An arginine near the start of a helix marked this site on mycothiol acetyltransferase, standing between a glycine-rich loop and a shallow surface of alanine, leucine and threonine. A 63-residue minibinder lay across it. No experiments stand behind these structures or binding outcomes; all are predictions.

Target: MPVTLRRGTTADAAVVCEFNAALARESEGRDLDPAVLAAGVRAALADPAKGVYTIAERGGEVVGQLMLTYEWSDWRNGWFWWVQSVYVRPDARRGGVFRALFADVLTRAAADPGVIGVRLYMEHANARARATYQSLGMVEAGYEVFELYPLPGRA

Starting binder: GETPEEALERLEKKLAEEAKEDPTFEEIFKRAIKAVKESGNLTKKTIDYIAFVAKAYLKMDDF

Modelled complex:
Amino acid sequence: MPVTLRRGTTADAAVVCEFNAALARESEGRDLDPAVLAAGVRAALADPAKGVYTIAERGGEVVGQLMLTYEWSDWRNGWFWWVQSVYVRPDARRGGVFRALFADVLTRAAADPGVIGVRLYMEHANARARATYQSLGMVEAGYEVFELYPLPGRA
Amino acid sequence: GETPEEALERLEKKLAEEAKEDPTFEEIFKRAIKAVKESGNLTKKTIDYIAFVAKAYLKMDDF
């Protein structure tokens, strides 16, 4: 069965929440607050300026996802697309789902002259992911990410 | 030299060979070609980049 891709809609909120919770647990050992997650996912599904999910299906089942978010680069007069929230259901891994999701991002970016590049975060120690992204022509950007989180005084 | 339309025809022939054995590849790259046509961004550079992604797809480690 081929992998097919479609834009996520509000009808996908439950599965997107499930995948994001699983992703956080598997990659970071974190239990996300379910109410906060549900609100955040619904907000993103309702407002493409926040982000857009791509849903991967195979044989009538949702098997994976990713989310794009957008950064305007005034220096480059164009958009960076940020690949976030990538998740493939464990029983669908190594079946072409990840490749399909990522190739879709790159080819859609190429079709849009307003898009100047694609970025993502990855852990420094993840050699397998590094090799994969390098095979796609990506390079380490040469920046460190600093954050103040949570903001002081937030409950 | 080669026009963008000629480059597209050449790319479509190459993609069709790979698509015979990989229906997911067919789906993804058919969508890519459609997007380029609909955006009006039919240039040799864009077509060459899609060819690059297709080659990378075939070598990409799959999680």

Each mutant was built on the best design so far, and only improvements were carried forward. Substituted residues belonged to the binder, and their contact partners to the target.

## Mutant 1

Phe29Ile + Ala35Met replaced a ring resting on Thr107 and an alanine grazing Ala111. Predicted affinity fell far below that of the starting design. Met35 reached Arg108 and Ala111, but Ile29 scarcely met Thr107. The added contact probably could not repay the missing ring.

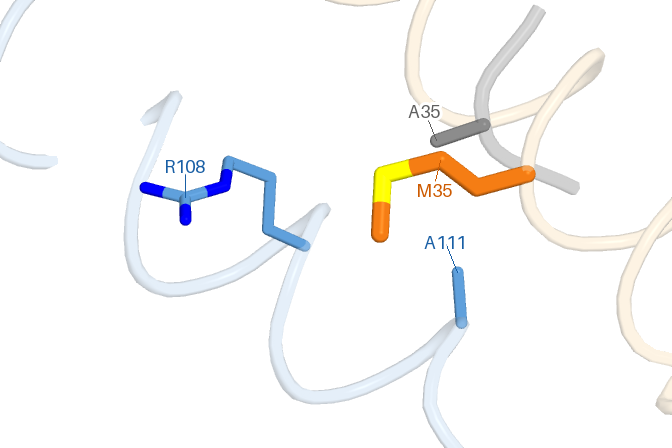
Ala35Met beside target Arg108 and Ala111, with the old side chain gray, the new one orange and target residues blue. Each close-up shows one of several predicted models, with close polar atoms joined by dashes; the discussion ignores those that don't recur across predictions.

## Mutant 2

Val53Ala + Asp61Glu altered a valine touching Ala103, Leu106 and Thr107, and an aspartate paired with Arg128. The modelled interaction was much weaker. Glu61 kept the salt bridge, whereas Ala53 reached only Leu106, suggesting that losing two methyl groups left a gap.

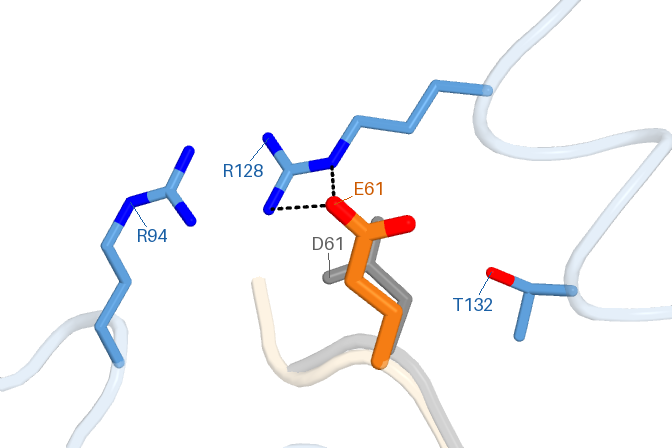
Asp61Glu with target Arg94, Arg128 and Thr132.

## Mutant 3

Val36Arg + Asp61Phe changed the residues meeting Ala111 and Arg128. In prediction, this mutant behaved as a severely compromised binder. Arg36 hydrogen-bonded to the Ala110 backbone, but binder Ser39 and Asn41 lost their bonds nearby, and Phe61 could form no salt bridge. Either disturbance may have been costly.

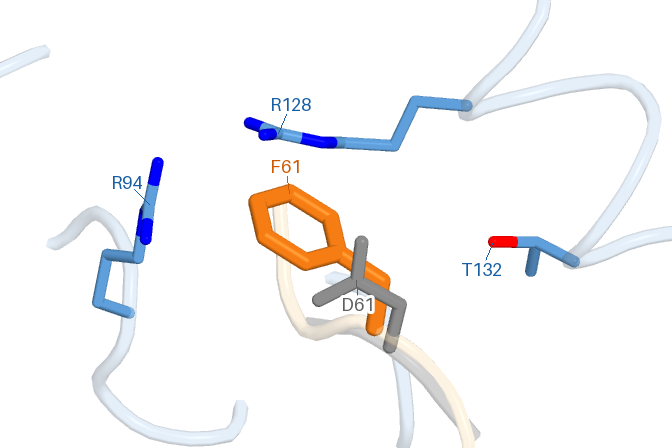
Asp61Phe with target Arg94, Arg128 and Thr132.

## Mutant 4

Tyr49Phe + Ala56Leu + Tyr57Gln changed residues lying, respectively, on Ala110, just within reach of Ser135 and Leu136, and on Arg99. Computation classed it as strongly affinity-reducing. Phe49 added Leu106, Leu56 settled against Ser135 and Leu136, and Gln57 added Ala103, gains that left the decline unexplained.

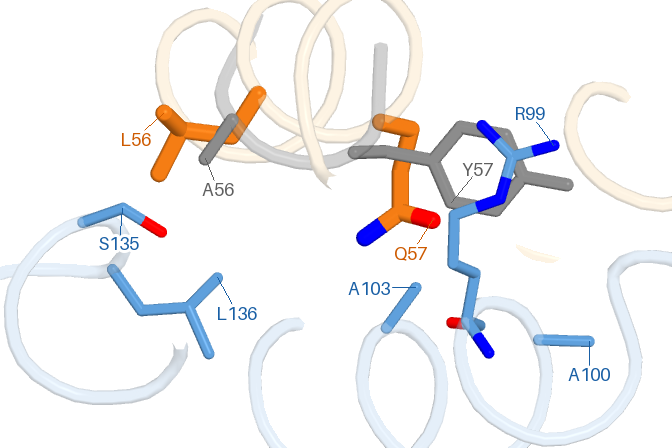
Tyr57Gln and Ala56Leu with target Arg99, Ala103, Ser135 and Leu136.

## Mutant 5

Ala32Pro + Phe63Met replaced an alanine against Thr107 and the terminal ring among Phe98, Arg128, Ala129 and Thr132. The pair was expected to weaken binding greatly. Met63 retained only Phe98 and Arg128, and a backbone bond to Arg94 disappeared. Pro32 still met Thr107, but proline lacks an amide hydrogen and may have distorted its helix.

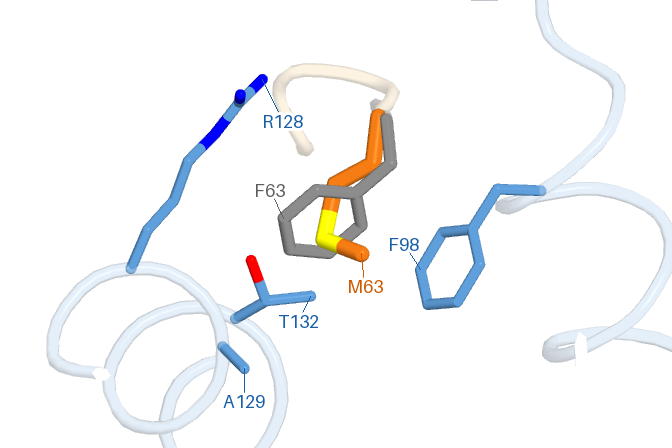
Phe63Met with target Phe98, Arg128, Ala129 and Thr132.

## Mutant 6

Thr24Phe + Ala32Tyr exchanged a threonine hydrogen-bonded to the Val3 backbone and the alanine facing Thr107. Computed affinity decreased sharply. The binder could not be placed reliably; perhaps neither position had room for a ring.

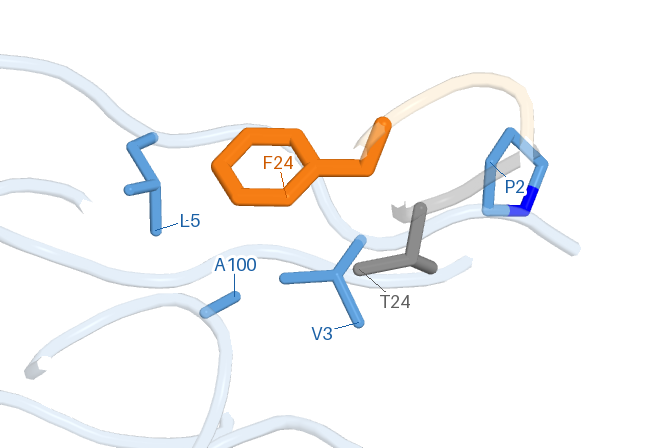
Thr24Phe with target Pro2, Val3, Leu5 and Ala100.

## Mutant 7

Phe52Trp + Ala56Tyr enlarged two neighbours of target Leu136. Carrying both, the binder formed a weaker predicted interaction. Both rings touched Ser135 and Leu136, and Trp52 also reached Gly137. The contacts offered no clear cause, though crowding was possible.

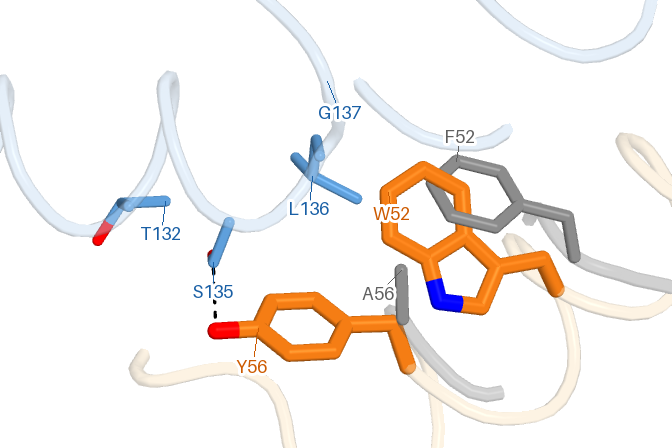
Phe52Trp and Ala56Tyr with target Ser135, Leu136 and Gly137.

## Mutant 8

Ile28Phe + Ala35Phe + Asp62Tyr replaced an isoleucine among Leu5, Ala100 and Ala103, an alanine near Ala111, and an aspartate bonded to the backbone at Gly95, Gly96 and Arg99. The mutant was modelled as a far poorer binder. No dependable arrangement emerged, so excess bulk remained only a conjecture.

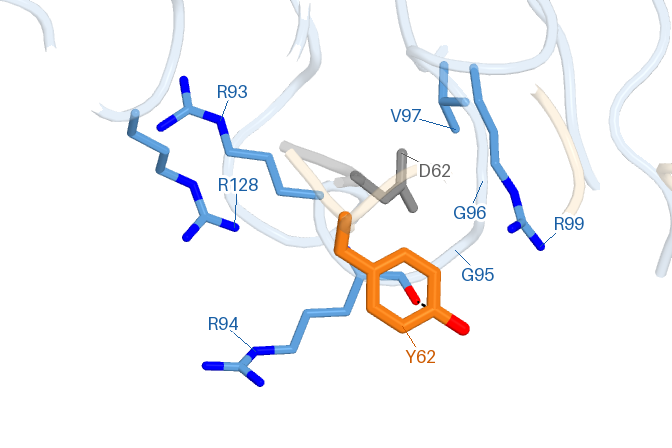
Asp62Tyr with target Arg94, Gly95, Gly96 and Arg99.

## Mutant 9

Phe52Met + Tyr57Trp changed the rings on Leu136 and Arg99. Predicted to be affinity-enhancing, it became the best design so far. Met52 held Leu136, while Trp57 kept Arg99 and extended over Ala100 and Ala103. Those small alanines plausibly left room for a broad indole, although methionine's flexibility may also have helped.

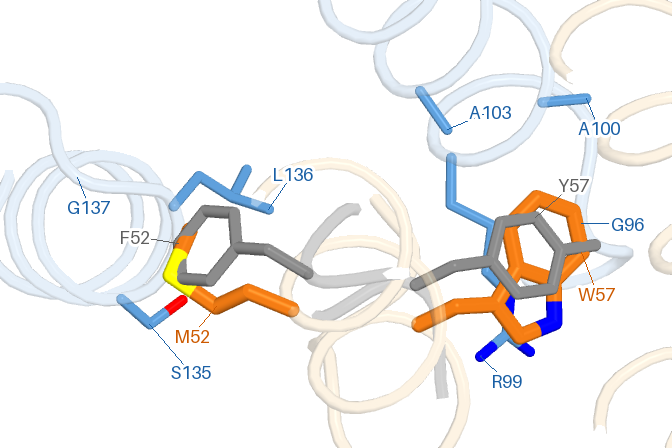
Tyr57Trp and Phe52Met with target Arg99, Ala100, Ala103 and Leu136.

## Mutant 10

In Arg31Lys + Asp62Val, the outgoing arginine had bonded to Asp104 and the Leu5 backbone, close to target Arg108; the aspartate had bonded to the Gly95 and Gly96 backbone. The pair was expected to improve binding and was kept. Lys31 preserved the Asp104 salt bridge, Val62 lay against Phe98 and Arg128, and binder Asp22 paired with Arg99. Less repulsion from Arg108 and new nonpolar contact may have outweighed the lost hydrogen bonds.

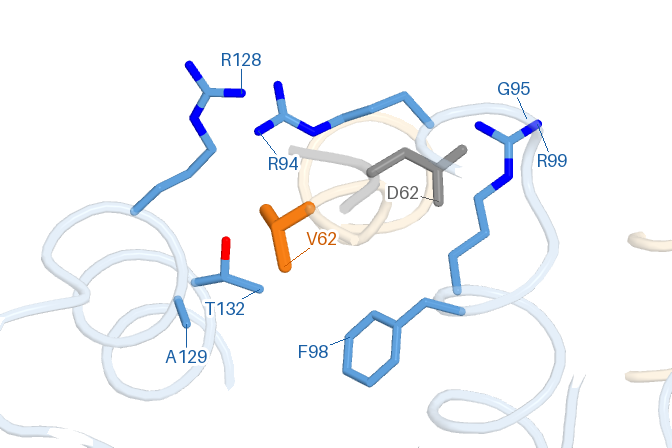
Asp62Val with target Gly95, Phe98 and Arg128.

## Mutant 11

Met52Leu + Ala56Asn + Leu58Lys altered two residues on Leu136 and one brushing Arg99. Predicted affinity increased, and all three substitutions were retained. Leu52 stayed on Leu136 and Lys58 remained peripheral. Asn56 added a hydrogen bond to Ser135, a plausible contribution from its short amide, though not one tested alone.

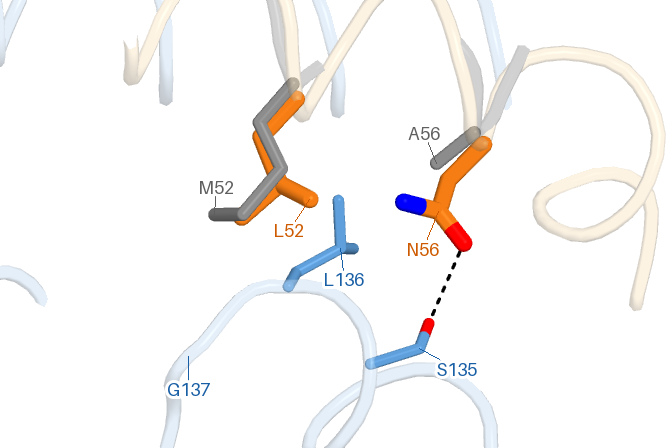
Met52Leu and Ala56Asn with target Ser135, Leu136 and Gly137.

## Mutant 12

Phe29Tyr + Lys58Gln + Phe63Glu changed the ring on Thr107, the lysine near Arg99, and the ring on Phe98 and Ala129. The computed interaction was weaker than that of the best design so far. Tyr29 kept Thr107, Gln58 bonded to Arg99, and Glu63 formed a salt bridge with Arg93. Stripping water from a carboxylate beside target Phe98 may have cost more than these bonds returned.

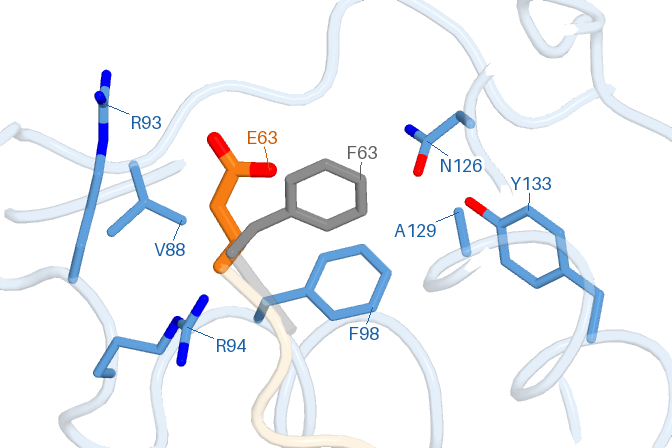
Phe63Glu with target Val88, Arg93, Phe98 and Ala129.

## Mutant 13

Glu9Lys + Tyr49Phe replaced a glutamate with no lasting target contact and a tyrosine now bonded to the Leu136 backbone. In prediction, it behaved much like the best design so far and was not adopted. Lys9 found no steady partner, while Phe49 met Leu106 and Ala110, perhaps offsetting the lost hydroxyl with nonpolar contact.

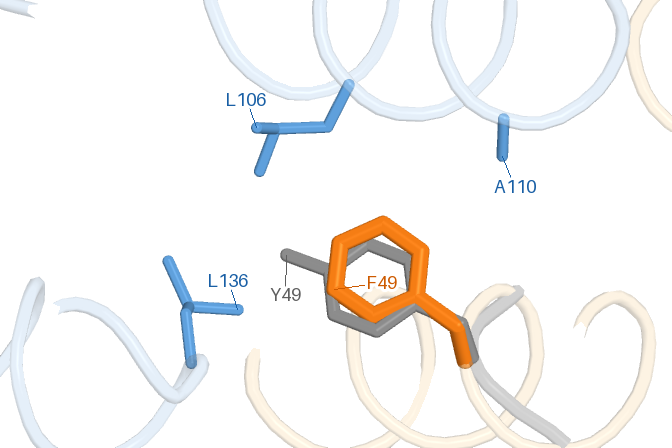
Tyr49Phe with target Leu106, Ala110 and Leu136.

## Mutant 14

Asp22Glu + Lys31Gln + Val36Ala altered the partners of Arg99, Asp104 and Ala111, respectively. Its computed classification was affinity-reducing. Glu22 and Ala36 kept their contacts, but neutral Gln31 lost the Asp104 salt bridge, a likely part of the cost.

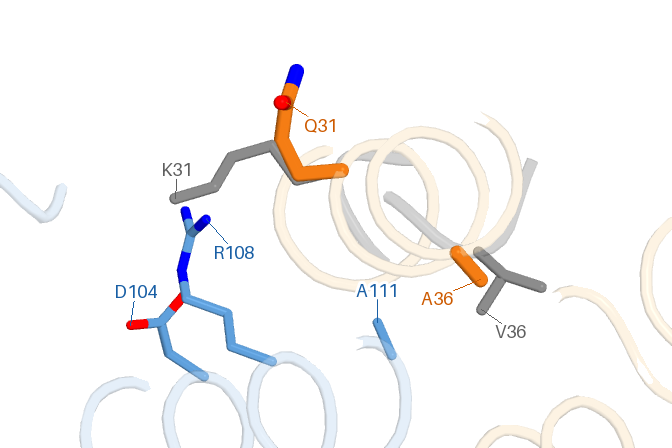
Val36Ala and Lys31Gln with target Asp104, Arg108 and Ala111.

## Mutant 15

Ile50Arg + Met60Phe replaced an isoleucine on Thr107 and a methionine nestled among Arg99, Phe102, Ala103 and Leu136. Binding was expected to weaken greatly. No trustworthy complex resulted; a buried charge, or a rigid ring where a flexible chain had fitted, might have been responsible.

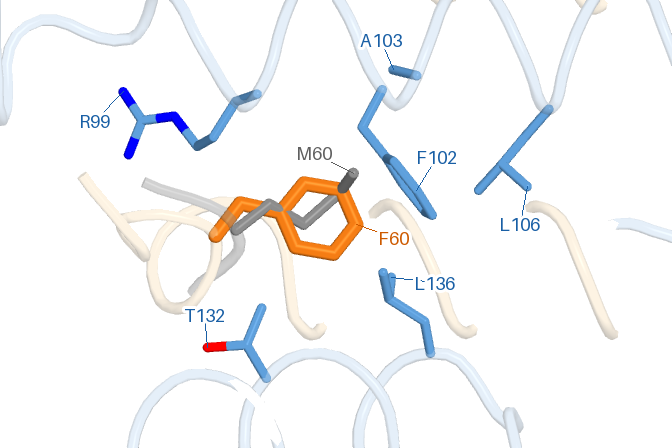
Met60Phe with target Arg99, Phe102, Ala103 and Leu136.

## Mutant 16

Ile33Val + Thr46Val changed an isoleucine without a steady target partner and a threonine on Ala110. Predicted affinity roughly matched that of the best design so far, which stayed unchanged. Val33 remained uninvolved and Val46 kept Ala110, probably because valine and threonine share a shape.

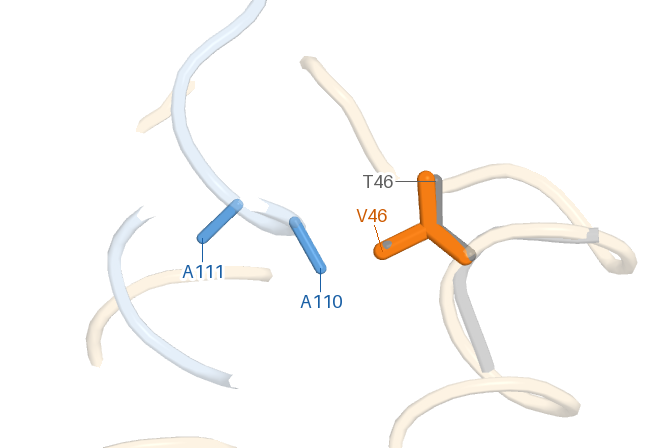
Thr46Val with target Ala110 and Ala111.

## Mutant 17

Thr24Ser + Val36Ile + Asp61Tyr altered residues on Val3 and Ala111, and an aspartate now touching Arg94 and Arg99 and bonded to the Gly96 backbone. The modelled interaction was far weaker. Ile36 kept Ala111, Ser24 retained only its hydrogen bond to Val3, and Tyr61 merely skimmed Arg94. Both ends of the contact made by the shortened and the bulkier side chain had loosened, and either loss may have mattered.

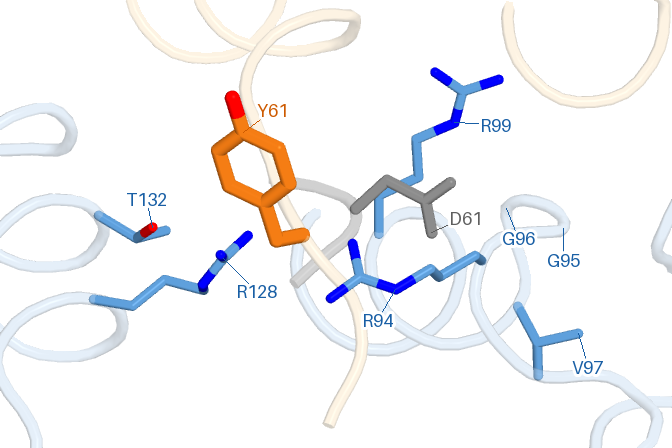
Asp61Tyr with target Arg94, Gly96 and Arg99.

## What the predictions favored

The overall best was mutant 11, predicted to bind far better than the start. It carried Arg31Lys + Phe52Leu + Ala56Asn + Tyr57Trp + Leu58Lys + Asp62Val.

Final binder: GETPEEALERLEKKLAEEAKEDPTFEEIFKKAIKAVKESGNLTKKTIDYIALVAKNWKKMDVF

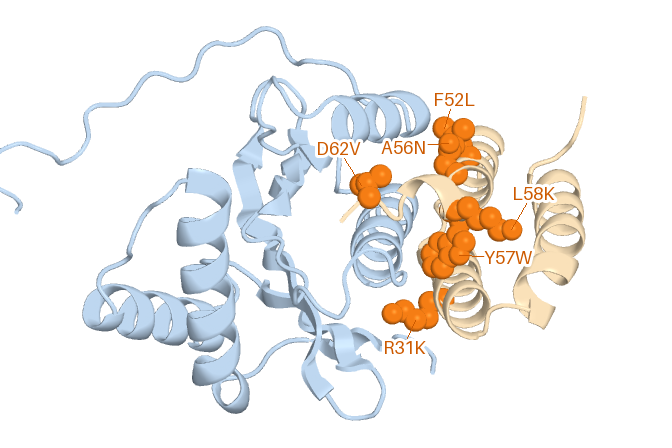
The final complex, with the target pale blue, the binder pale orange and side chains differing from the start as orange spheres.

Because substitutions came in groups, preferences at single positions remained inferences. The predictions favored closely fitted nonpolar cover along the target helix from Arg99 to Ala111: binder Ile28, Val36, Ile50 and Val53, small Ala32, flexible Met60, and aromatic Phe29 and Trp57. They also favored binder Leu52 on Leu136, and binder Val62 and Phe63 on Phe98.

Around that cover, they favored matched polar groups on the binder: an acid at 22 for Arg99, lysine at 31 for Asp104, asparagine at 56 for Ser135, and Thr24 and Asp61 for exposed target backbone. Changes to avoid, on these predictions, included shrinking Val53, neutralizing Lys31, placing proline at 32, charging 50 or 63, and introducing rings at 24, 28, 32, 56 or 60 to 62.